# Side-chain chemistry of a minibinder against lactose-specific EIIA

The site on this target, the lactose-specific EIIA component of the Bacillota PTS system, mixes hydrophobic, polar and charged side chains across helices and a loop. A binder has to cover nonpolar surface while compensating the polar groups it takes out of water. Every structure and binding effect described here was predicted by computer rather than measured.

Target sequence: MVKKEEIQSMAFMIISYAGSSFDHFYKSIECARTGDFDSAEREMTLGKEDLKKAHESQTDMLSAETKNEDIPFSIIMTHAQDHLTMAILTERMAKEFVCLYRERGEDRKNG

Starting 79-residue minibinder: SINFYELLQNPDGYDELEEAVENSDIPEEIAEELAEQVEEALEEGGSAASFYKARTLWAGLIIASFLIFIKKLREAASQ

Folding the sequences together gives this model.
């Protein structure tokens, strides 16, 4: 059985990477709002890199079950999954906001 | 039918989900299949692992629902 301390440590790792990715996606939106689309794309890329690490951490935790190791219930891991979901959603929302701000910038230039 | 649990354990799986929604004439069927797989994971029951699996699938359902909503908004806004 995976020890509870181990699952909680994995959960904190997920929360940390998901939080970092969320911060990058938020900065991407802010950059786009002010017309700095080069910085917006860099922040999007950095957020995706952190999100990948958060996701891989969850996958590693779940793969312990396929190796015949029981995984204990942890509310902190449930919370970590919520953070991961929110970061994934924020990535998709940031893409939409960046797109909208690009369109606003093109419309203002053309007329 | 797609095994969404296997798909969504891969970080690239959400990009594949997005492509599936964008390319589908009836994207609501993707959300329905995800919901069925959540139900199946909950019915496996009795362990933290099955619960975390159900949560993973539920995250997929949330994201698919958002993608369907955005797709419909963009289609309604087109001329």
């Amino acid at each position: 059985m995976v020890k509870k301390e181990e699952i909680q440590s994995m959960a904190f790792m997920i929360i940390s990477y998901a939080g970092s990715s969320f911060d990058h996606f938020y900065k991407s939106i802010e950059c786009a709002r002010t017309g700095d689309f080069d910085s917006a794309e860099r922040e999007m890329t950095l957020g995706k890199e952190d999100l990948k690490k958060a996701h891989e951490s969850q996958t590693d935790m779940l793969s312990a079950e396929t190796k015949n190791e029981d995984i204990p219930f942890s509310i902190i891991m449930t919370h970590a999954q919520d953070h991961l979901t929110m970061a994934i959603l924020t990535e998709r929302m940031a893409k939409e906001f960046v797109c909208l701000y690009r369109e606003r910038g093109e419309d203002r230039k053309n007329g | 039918s797609i095994n969404f649990y296997e798909l969504l354990q891969n970080p690239d799986g959400y990009d594949e989900l997005e492509e599936a929604v964008e390319n589908s004439d009836i994207p609501e069927e993707i959300a329905e299949e995800l919901a069925e797989q959540v139900e199946e994971a909950l019915e496996e029951g009795g362990s933290a692992a099955s619960f975390y699996k159900a949560r993973t699938l539920w995250a997929g359902l949330i994201i698919a629902s958002f993608l369907i909503f955005i797709k419909k908004l963009r289609e309604a806004a087109s001329q």

Each round mutated the parent sequence, meaning the best design up to that point, and was compared with it. All mutations were in the binder.

## Round 1: Q9L+A77R

Gln9, in binder helix 1, hydrogen-bonded through its backbone to target Thr59, while Ala77, in helix 4, had no steady contact. Here Q9L+A77R raised predicted binding and was carried forward.

Leu9 kept the hydrogen bond and packed against target Thr59 and Leu62, and Arg77 formed a salt bridge with target Glu103. Either addition could explain the gain.

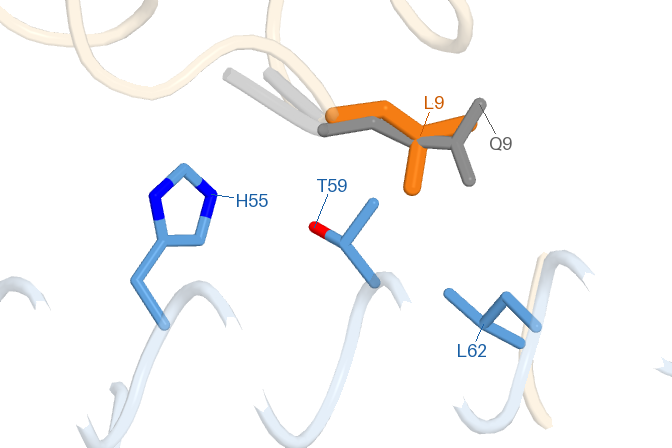
Q9L with target His55, Thr59 and Leu62, showing the old side chain in gray, the new one in orange and target residues in blue. These views use one predicted model apiece and draw its polar contacts as dashes; the description keeps to bonds found in a majority of the models.

## Round 2: R55Q

Arg55, in binder helix 4, lay against target Gln81 and paired with target Asp82. Built from the parent sequence, the R55Q variant was predicted to be neither stronger nor weaker, and was not kept.

Gln55 hydrogen-bonded to the target's Gln81, Asp82 and Thr78 backbone, apparently compensating for the lost salt bridge.

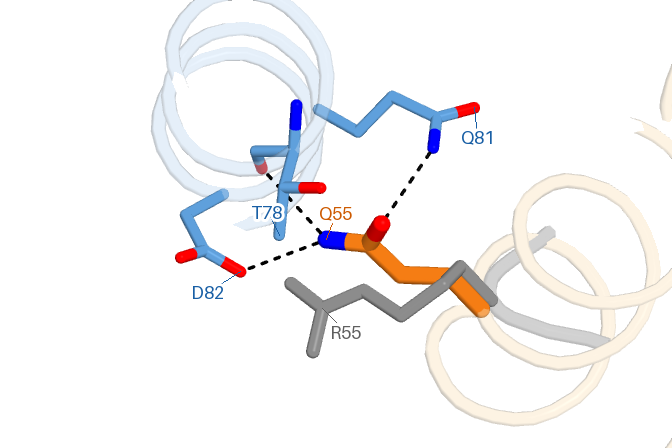
R55Q with target Thr78, Gln81 and Asp82.

## Round 3: P11L+Y52T

Pro11, in a binder loop, grazed target Lys52 and His55. Tyr52, in helix 4, nestled among target Met61, Ile71, Met77 and Gln81 and hydrogen-bonded to the target backbone at Pro72 and Ser74. P11L+Y52T was a large predicted regression from the parent sequence and was discarded.

Leu11 gained packing, but Thr52 reached only target Leu62. Losing the tyrosine's network probably outweighed that gain, although the mutations were not separated.

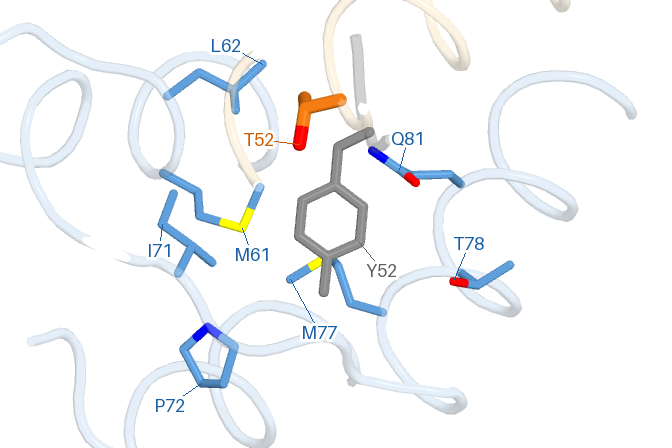
Y52T with target Met61, Leu62, Ile71, Pro72, Met77, Thr78 and Gln81.

## Round 4: N10D+A20L+R55K

The binder's loop residue Asn10 brushed target His55, Ala20 in helix 2 had no steady contact, and Arg55 paired with target Asp82. In simulations of the complex, the N10D+A20L+R55K variant was predicted to bind more favorably than the parent sequence and replaced it.

Asp10, Leu20 and Lys55 engaged the target much as their predecessors had. Elsewhere, binder Tyr14 settled against target His55, and binder Phe51 and Tyr52 against target Thr78. The contacts did not reveal which mutation helped.

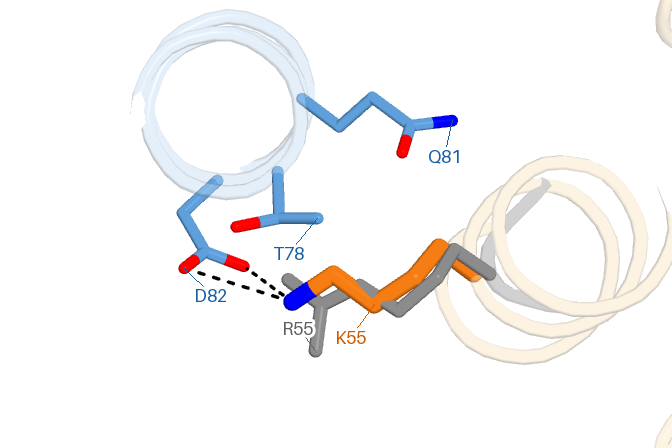
R55K with target Thr78, Gln81 and Asp82.

## Round 5: Y14D

Tyr14, in binder helix 2, rested on target His55 and Ile88, with a backbone hydrogen bond to target Arg92. Applied to the parent sequence, Y14D strongly disfavored modelled binding and was dropped.

Asp14 gained a salt bridge to target Arg92 but left His55 and approached the target's negatively charged Glu91. Lost ring packing and charge repulsion likely cost more than the bridge returned.

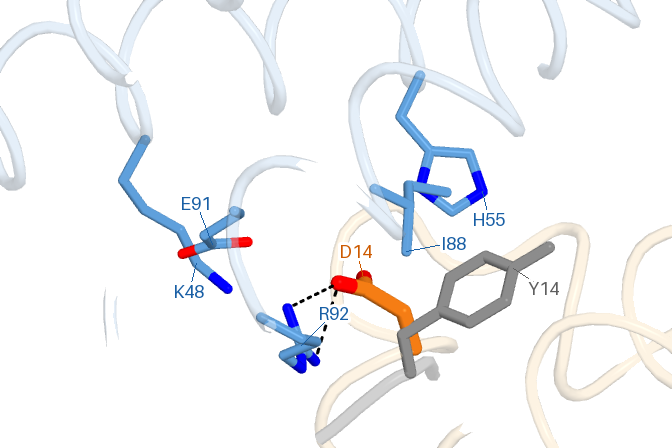
Y14D with target Lys48, His55, Ile88, Glu91 and Arg92.

## Round 6: P11D+A49E

Binder Pro11 lightly touched target Lys52, His55 and Glu56, and Ala49 in helix 4 lay against target Glu65. The computed verdict on P11D+A49E was reduced binding, so the parent sequence stood.

Asp11 paired with target Lys52 but sat near target Glu56, while Glu49 contacted target Ile71. Adding acids near an already acidic surface may have been the cost.

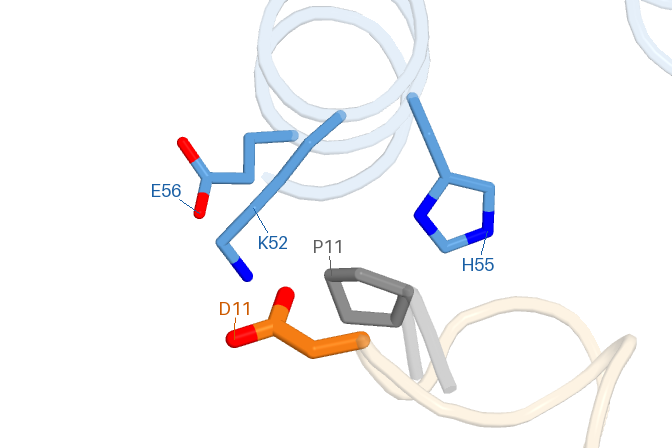
P11D with target Lys52, His55 and Glu56.

## Round 7: E18L

Glu18, in binder helix 2, formed salt bridges with target Arg92 and Lys95. Here E18L lowered predicted binding and was set aside.

Leu18 only skimmed target Arg92, suggesting that this basic patch needed a counter-charge more than nonpolar cover.

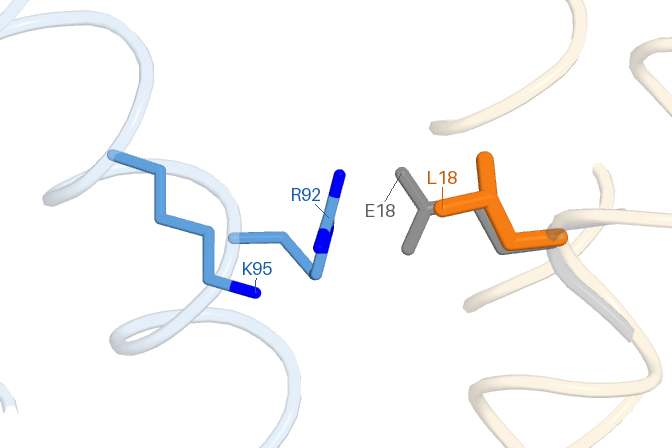
E18L with target Arg92 and Lys95.

## Round 8: Y14F

Y14F removed the hydroxyl from binder Tyr14, which lay on target His55 and Ile88. The variant was predicted to be neither a stronger nor a weaker binder than the parent sequence, so tyrosine stayed.

Phe14 preserved the same contacts. Together with Y14D, this suggested that the ring mattered and the hydroxyl was dispensable.

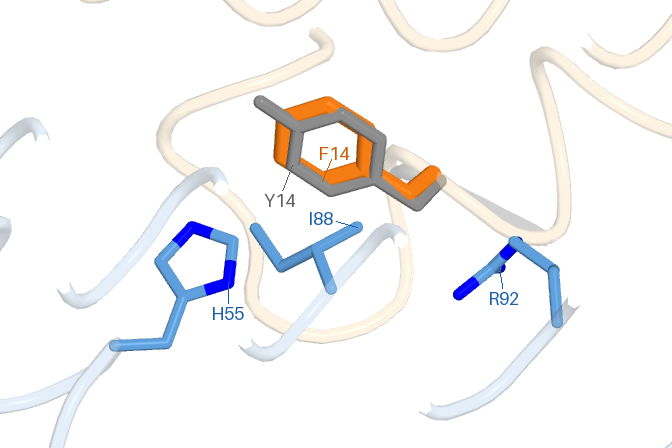
Y14F with target His55, Ile88 and Arg92.

## Round 9: Y52I+I63K

Binder Tyr52 hydrogen-bonded to the target loop, and Ile63, also in helix 4, covered target Ile88 and Leu89. Y52I+I63K marked a steep computed regression from the parent sequence and was rejected.

Ile52 touched target Met61, Leu62 and Gln81 but lost the loop, and Lys63 scarcely reached target Ile88. Both the missing hydrogen bonds and a charge facing hydrophobic surface were plausible causes.

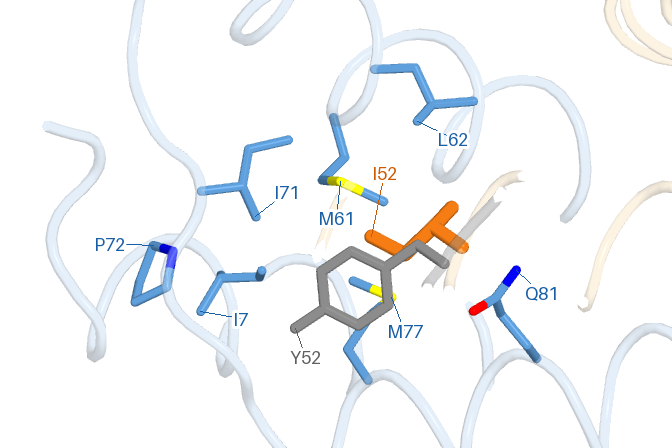
Y52I with target Ile7, Met61, Leu62, Ile71, Pro72, Met77 and Gln81.

## Round 10: L9W+F51S+Y52W

Binder Leu9 contacted target Thr59 and Leu62, Phe51 in helix 4 leaned on target Phe73 and Thr78, and Tyr52 bonded to the target loop. In simulations, the L9W+F51S+Y52W variant was predicted to bind far less favorably than the parent sequence and was not kept.

Trp9 added contacts, while Ser51 had no steady partner. Trp52 retained much of the packing but no hydrogen bonds to target Pro72 or Ser74. Added bulk apparently could not offset these combined losses.

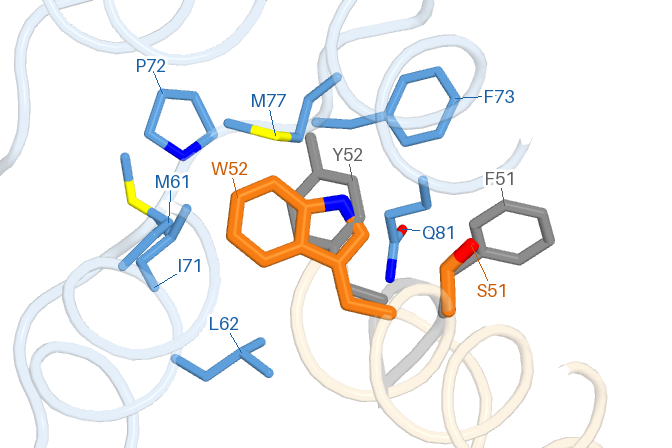
F51S+Y52W with target Met61, Leu62, Ile71, Pro72, Phe73, Met77 and Gln81.

## Round 11: A59L

Ala59, in binder helix 4, sat against target Thr85. Applied to the parent sequence, A59L strongly disfavored predicted binding, and alanine remained.

Leu59 touched target Gln81 and Thr85, but binder Tyr52 lost its packing with target Met61 and Gln81. The larger side chain probably wedged into a close fit and disturbed its neighbors.

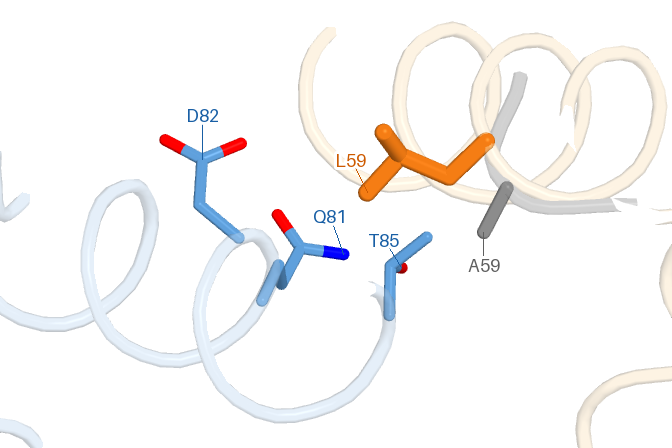
A59L with target Gln81, Asp82 and Thr85.

## Round 12: Y5R+D15E

Tyr5, in binder helix 1, touched target Leu62, and Asp15 in helix 2 paired with target Arg92. The verdict on Y5R+D15E was reduced predicted binding, and neither mutation was kept.

Arg5 made no steady contact, and Glu15 lost the salt bridge despite keeping the charge. Either loss could have been responsible.

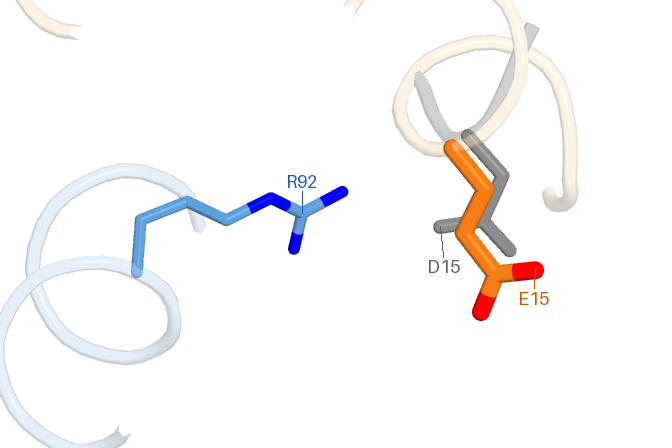
D15E with target Arg92.

## Round 13: E18W+A48E+F51T

Binder Glu18 bridged target Arg92 and Lys95, while Ala48 and Phe51 in helix 4 met target Phe73. Here the mutations sharply lowered computed binding and were discarded.

Trp18 lay against target Arg92 without charge pairing, Glu48 contacted target Pro72 and Phe73, and Thr51 hardly reached that ring. Lost salt bridges and aromatic packing likely both contributed.

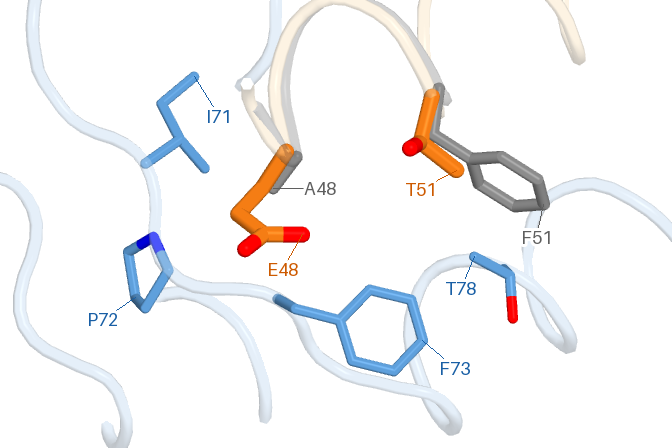
A48E+F51T with target Ile71, Pro72, Phe73 and Thr78.

## Round 14: T56V

Thr56, in binder helix 4, hydrogen-bonded to target Gln81. The T56V variant was predicted to be the stronger binder and became the parent sequence.

Val56 made only glancing contact with target Gln58, Leu62 and Gln81, so the contacts did not explain the gain. Valine has nearly the same shape as threonine and may be less costly to remove from water.

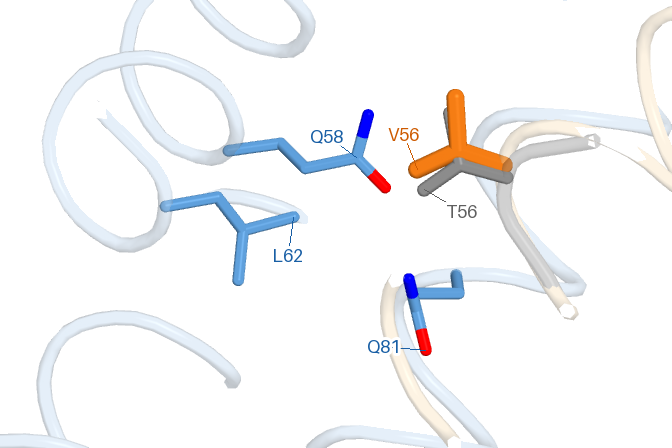
T56V with target Gln58, Leu62 and Gln81.

## Round 15: P11E+K55W+R74Y

Binder Pro11 skirted target Lys52, His55 and Glu56, while Lys55 and Arg74 in helix 4 paired with target Asp82 and Glu96, respectively. The combination was a large predicted regression from the parent sequence and was dropped.

The variant could not be placed reliably on the target, leaving its contacts unknown. Lost salt bridges and crowding by tryptophan were only possible explanations.

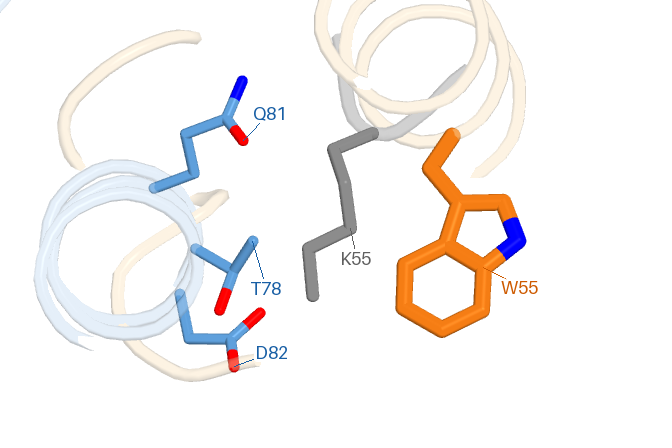
K55W laid onto the parent sequence's pose, with target Thr78, Gln81 and Asp82.

## Round 16: F66N

Phe66, in binder helix 4, spanned target Leu89, Arg92 and Met93. In simulations of the complex, the F66N variant was predicted to bind far less favorably than the parent sequence and was rejected.

Asn66 kept contact only with target Leu89. A small polar amide presumably covered this largely hydrophobic patch poorly.

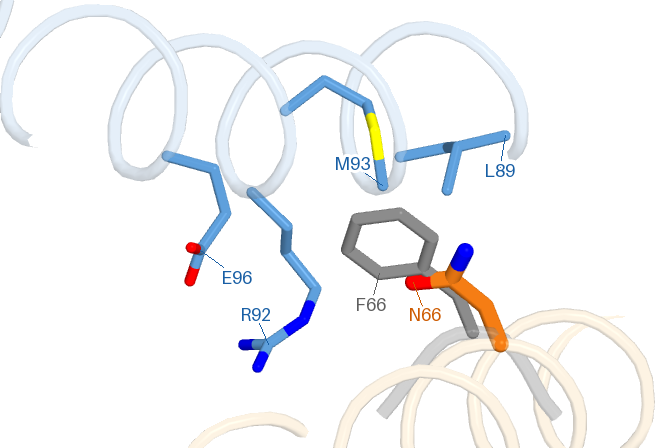
F66N with target Leu89, Arg92, Met93 and Glu96.

## Round 17: D15E+E18L+A48M

Binder Asp15 and Glu18 paired with the target's basic patch, and binder Ala48 touched target Phe73. Applied to the parent sequence, these mutations heavily disfavored modelled binding and were not retained.

Glu15 approached the like-charged target Glu91, Leu18 rested on target Arg92, and Met48 contacted target Ile71 and Phe73. The extra packing probably could not repay the lost salt bridges, consistent with E18L alone.

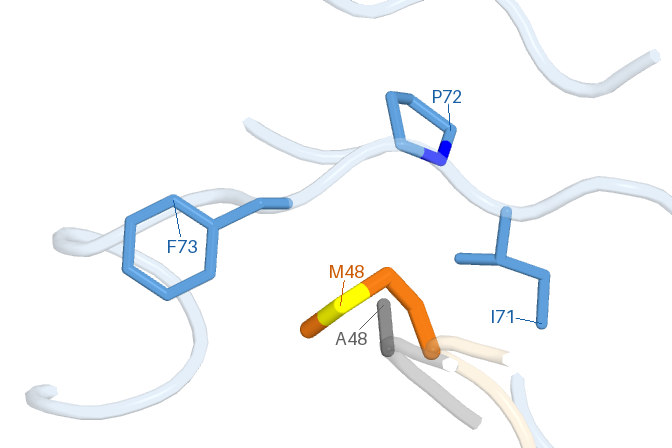
A48M with target Ile71, Pro72 and Phe73.

## Round 18: Y14T+V56E

Binder Tyr14 covered target His55 and Ile88, and binder Val56 lay loosely beside target Gln58, Leu62 and Gln81. The predicted verdict on Y14T+V56E was greatly reduced binding, leaving the parent sequence unchanged.

Thr14 contacted target Arg92 instead, and Glu56 hydrogen-bonded to target Gln58. Removing the ring, partly burying a charge, or both may have caused the decline.

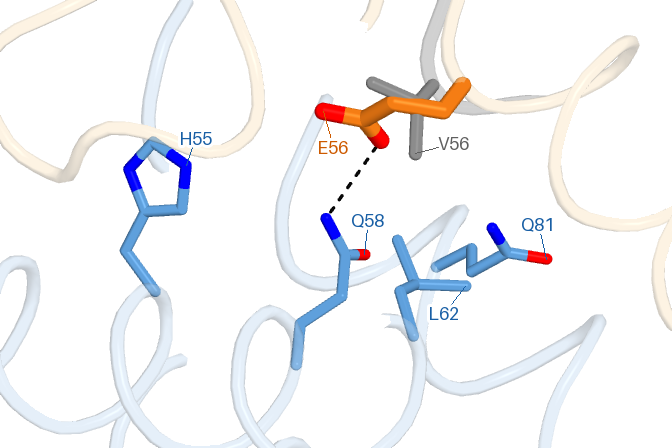
V56E with target His55, Gln58, Leu62 and Gln81.

## The resulting design: Q9L+N10D+A20L+R55K+T56V+A77R

The best design combined the mutations from rounds 1, 4 and 14. It was predicted to bind far better than the starting minibinder, and its interface was modelled with confidence.

Final sequence: SINFYELLLDPDGYDELEELVENSDIPEEIAEELAEQVEEALEEGGSAASFYKAKVLWAGLIIASFLIFIKKLREARSQ

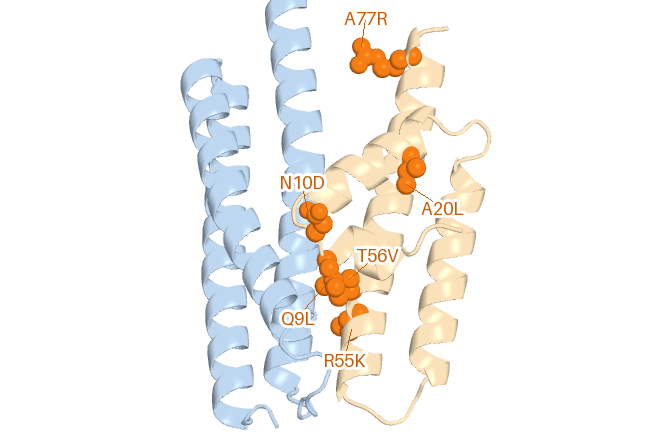
The whole final complex, with the target in pale blue, the binder in pale orange and side chains that differ from the start as orange spheres.

## What the target wants from a binder

The predictions favored a mostly nonpolar face on binder helix 4. Tyr52 combined broad packing with hydrogen bonds to the target loop, Phe51 met target Phe73, and Ile63 and Phe66 covered the surface around target Leu89. Single mutations supported a large hydrophobic residue at 66, a small one at 59 and valine over threonine at 56. The evidence for positions 51, 52 and 63 came only from combined mutations.

Around that face, the favored binder had a ring at 14, either tyrosine or phenylalanine, and Leu9 against target Thr59 and Leu62. Its Asp15 and Glu18 faced the basic patch at target Arg92 and Lys95, while its Arg74 and Arg77 paired with target Glu96 and Glu103. Binder position 55 accepted arginine, lysine or glutamine as a partner for target Asp82.

The predictions disfavored swapping interface rings for small polar groups, adding bulk at binder position 59, trading the acid at 18 for a hydrophobe, and placing acids near target Glu56 or Glu91.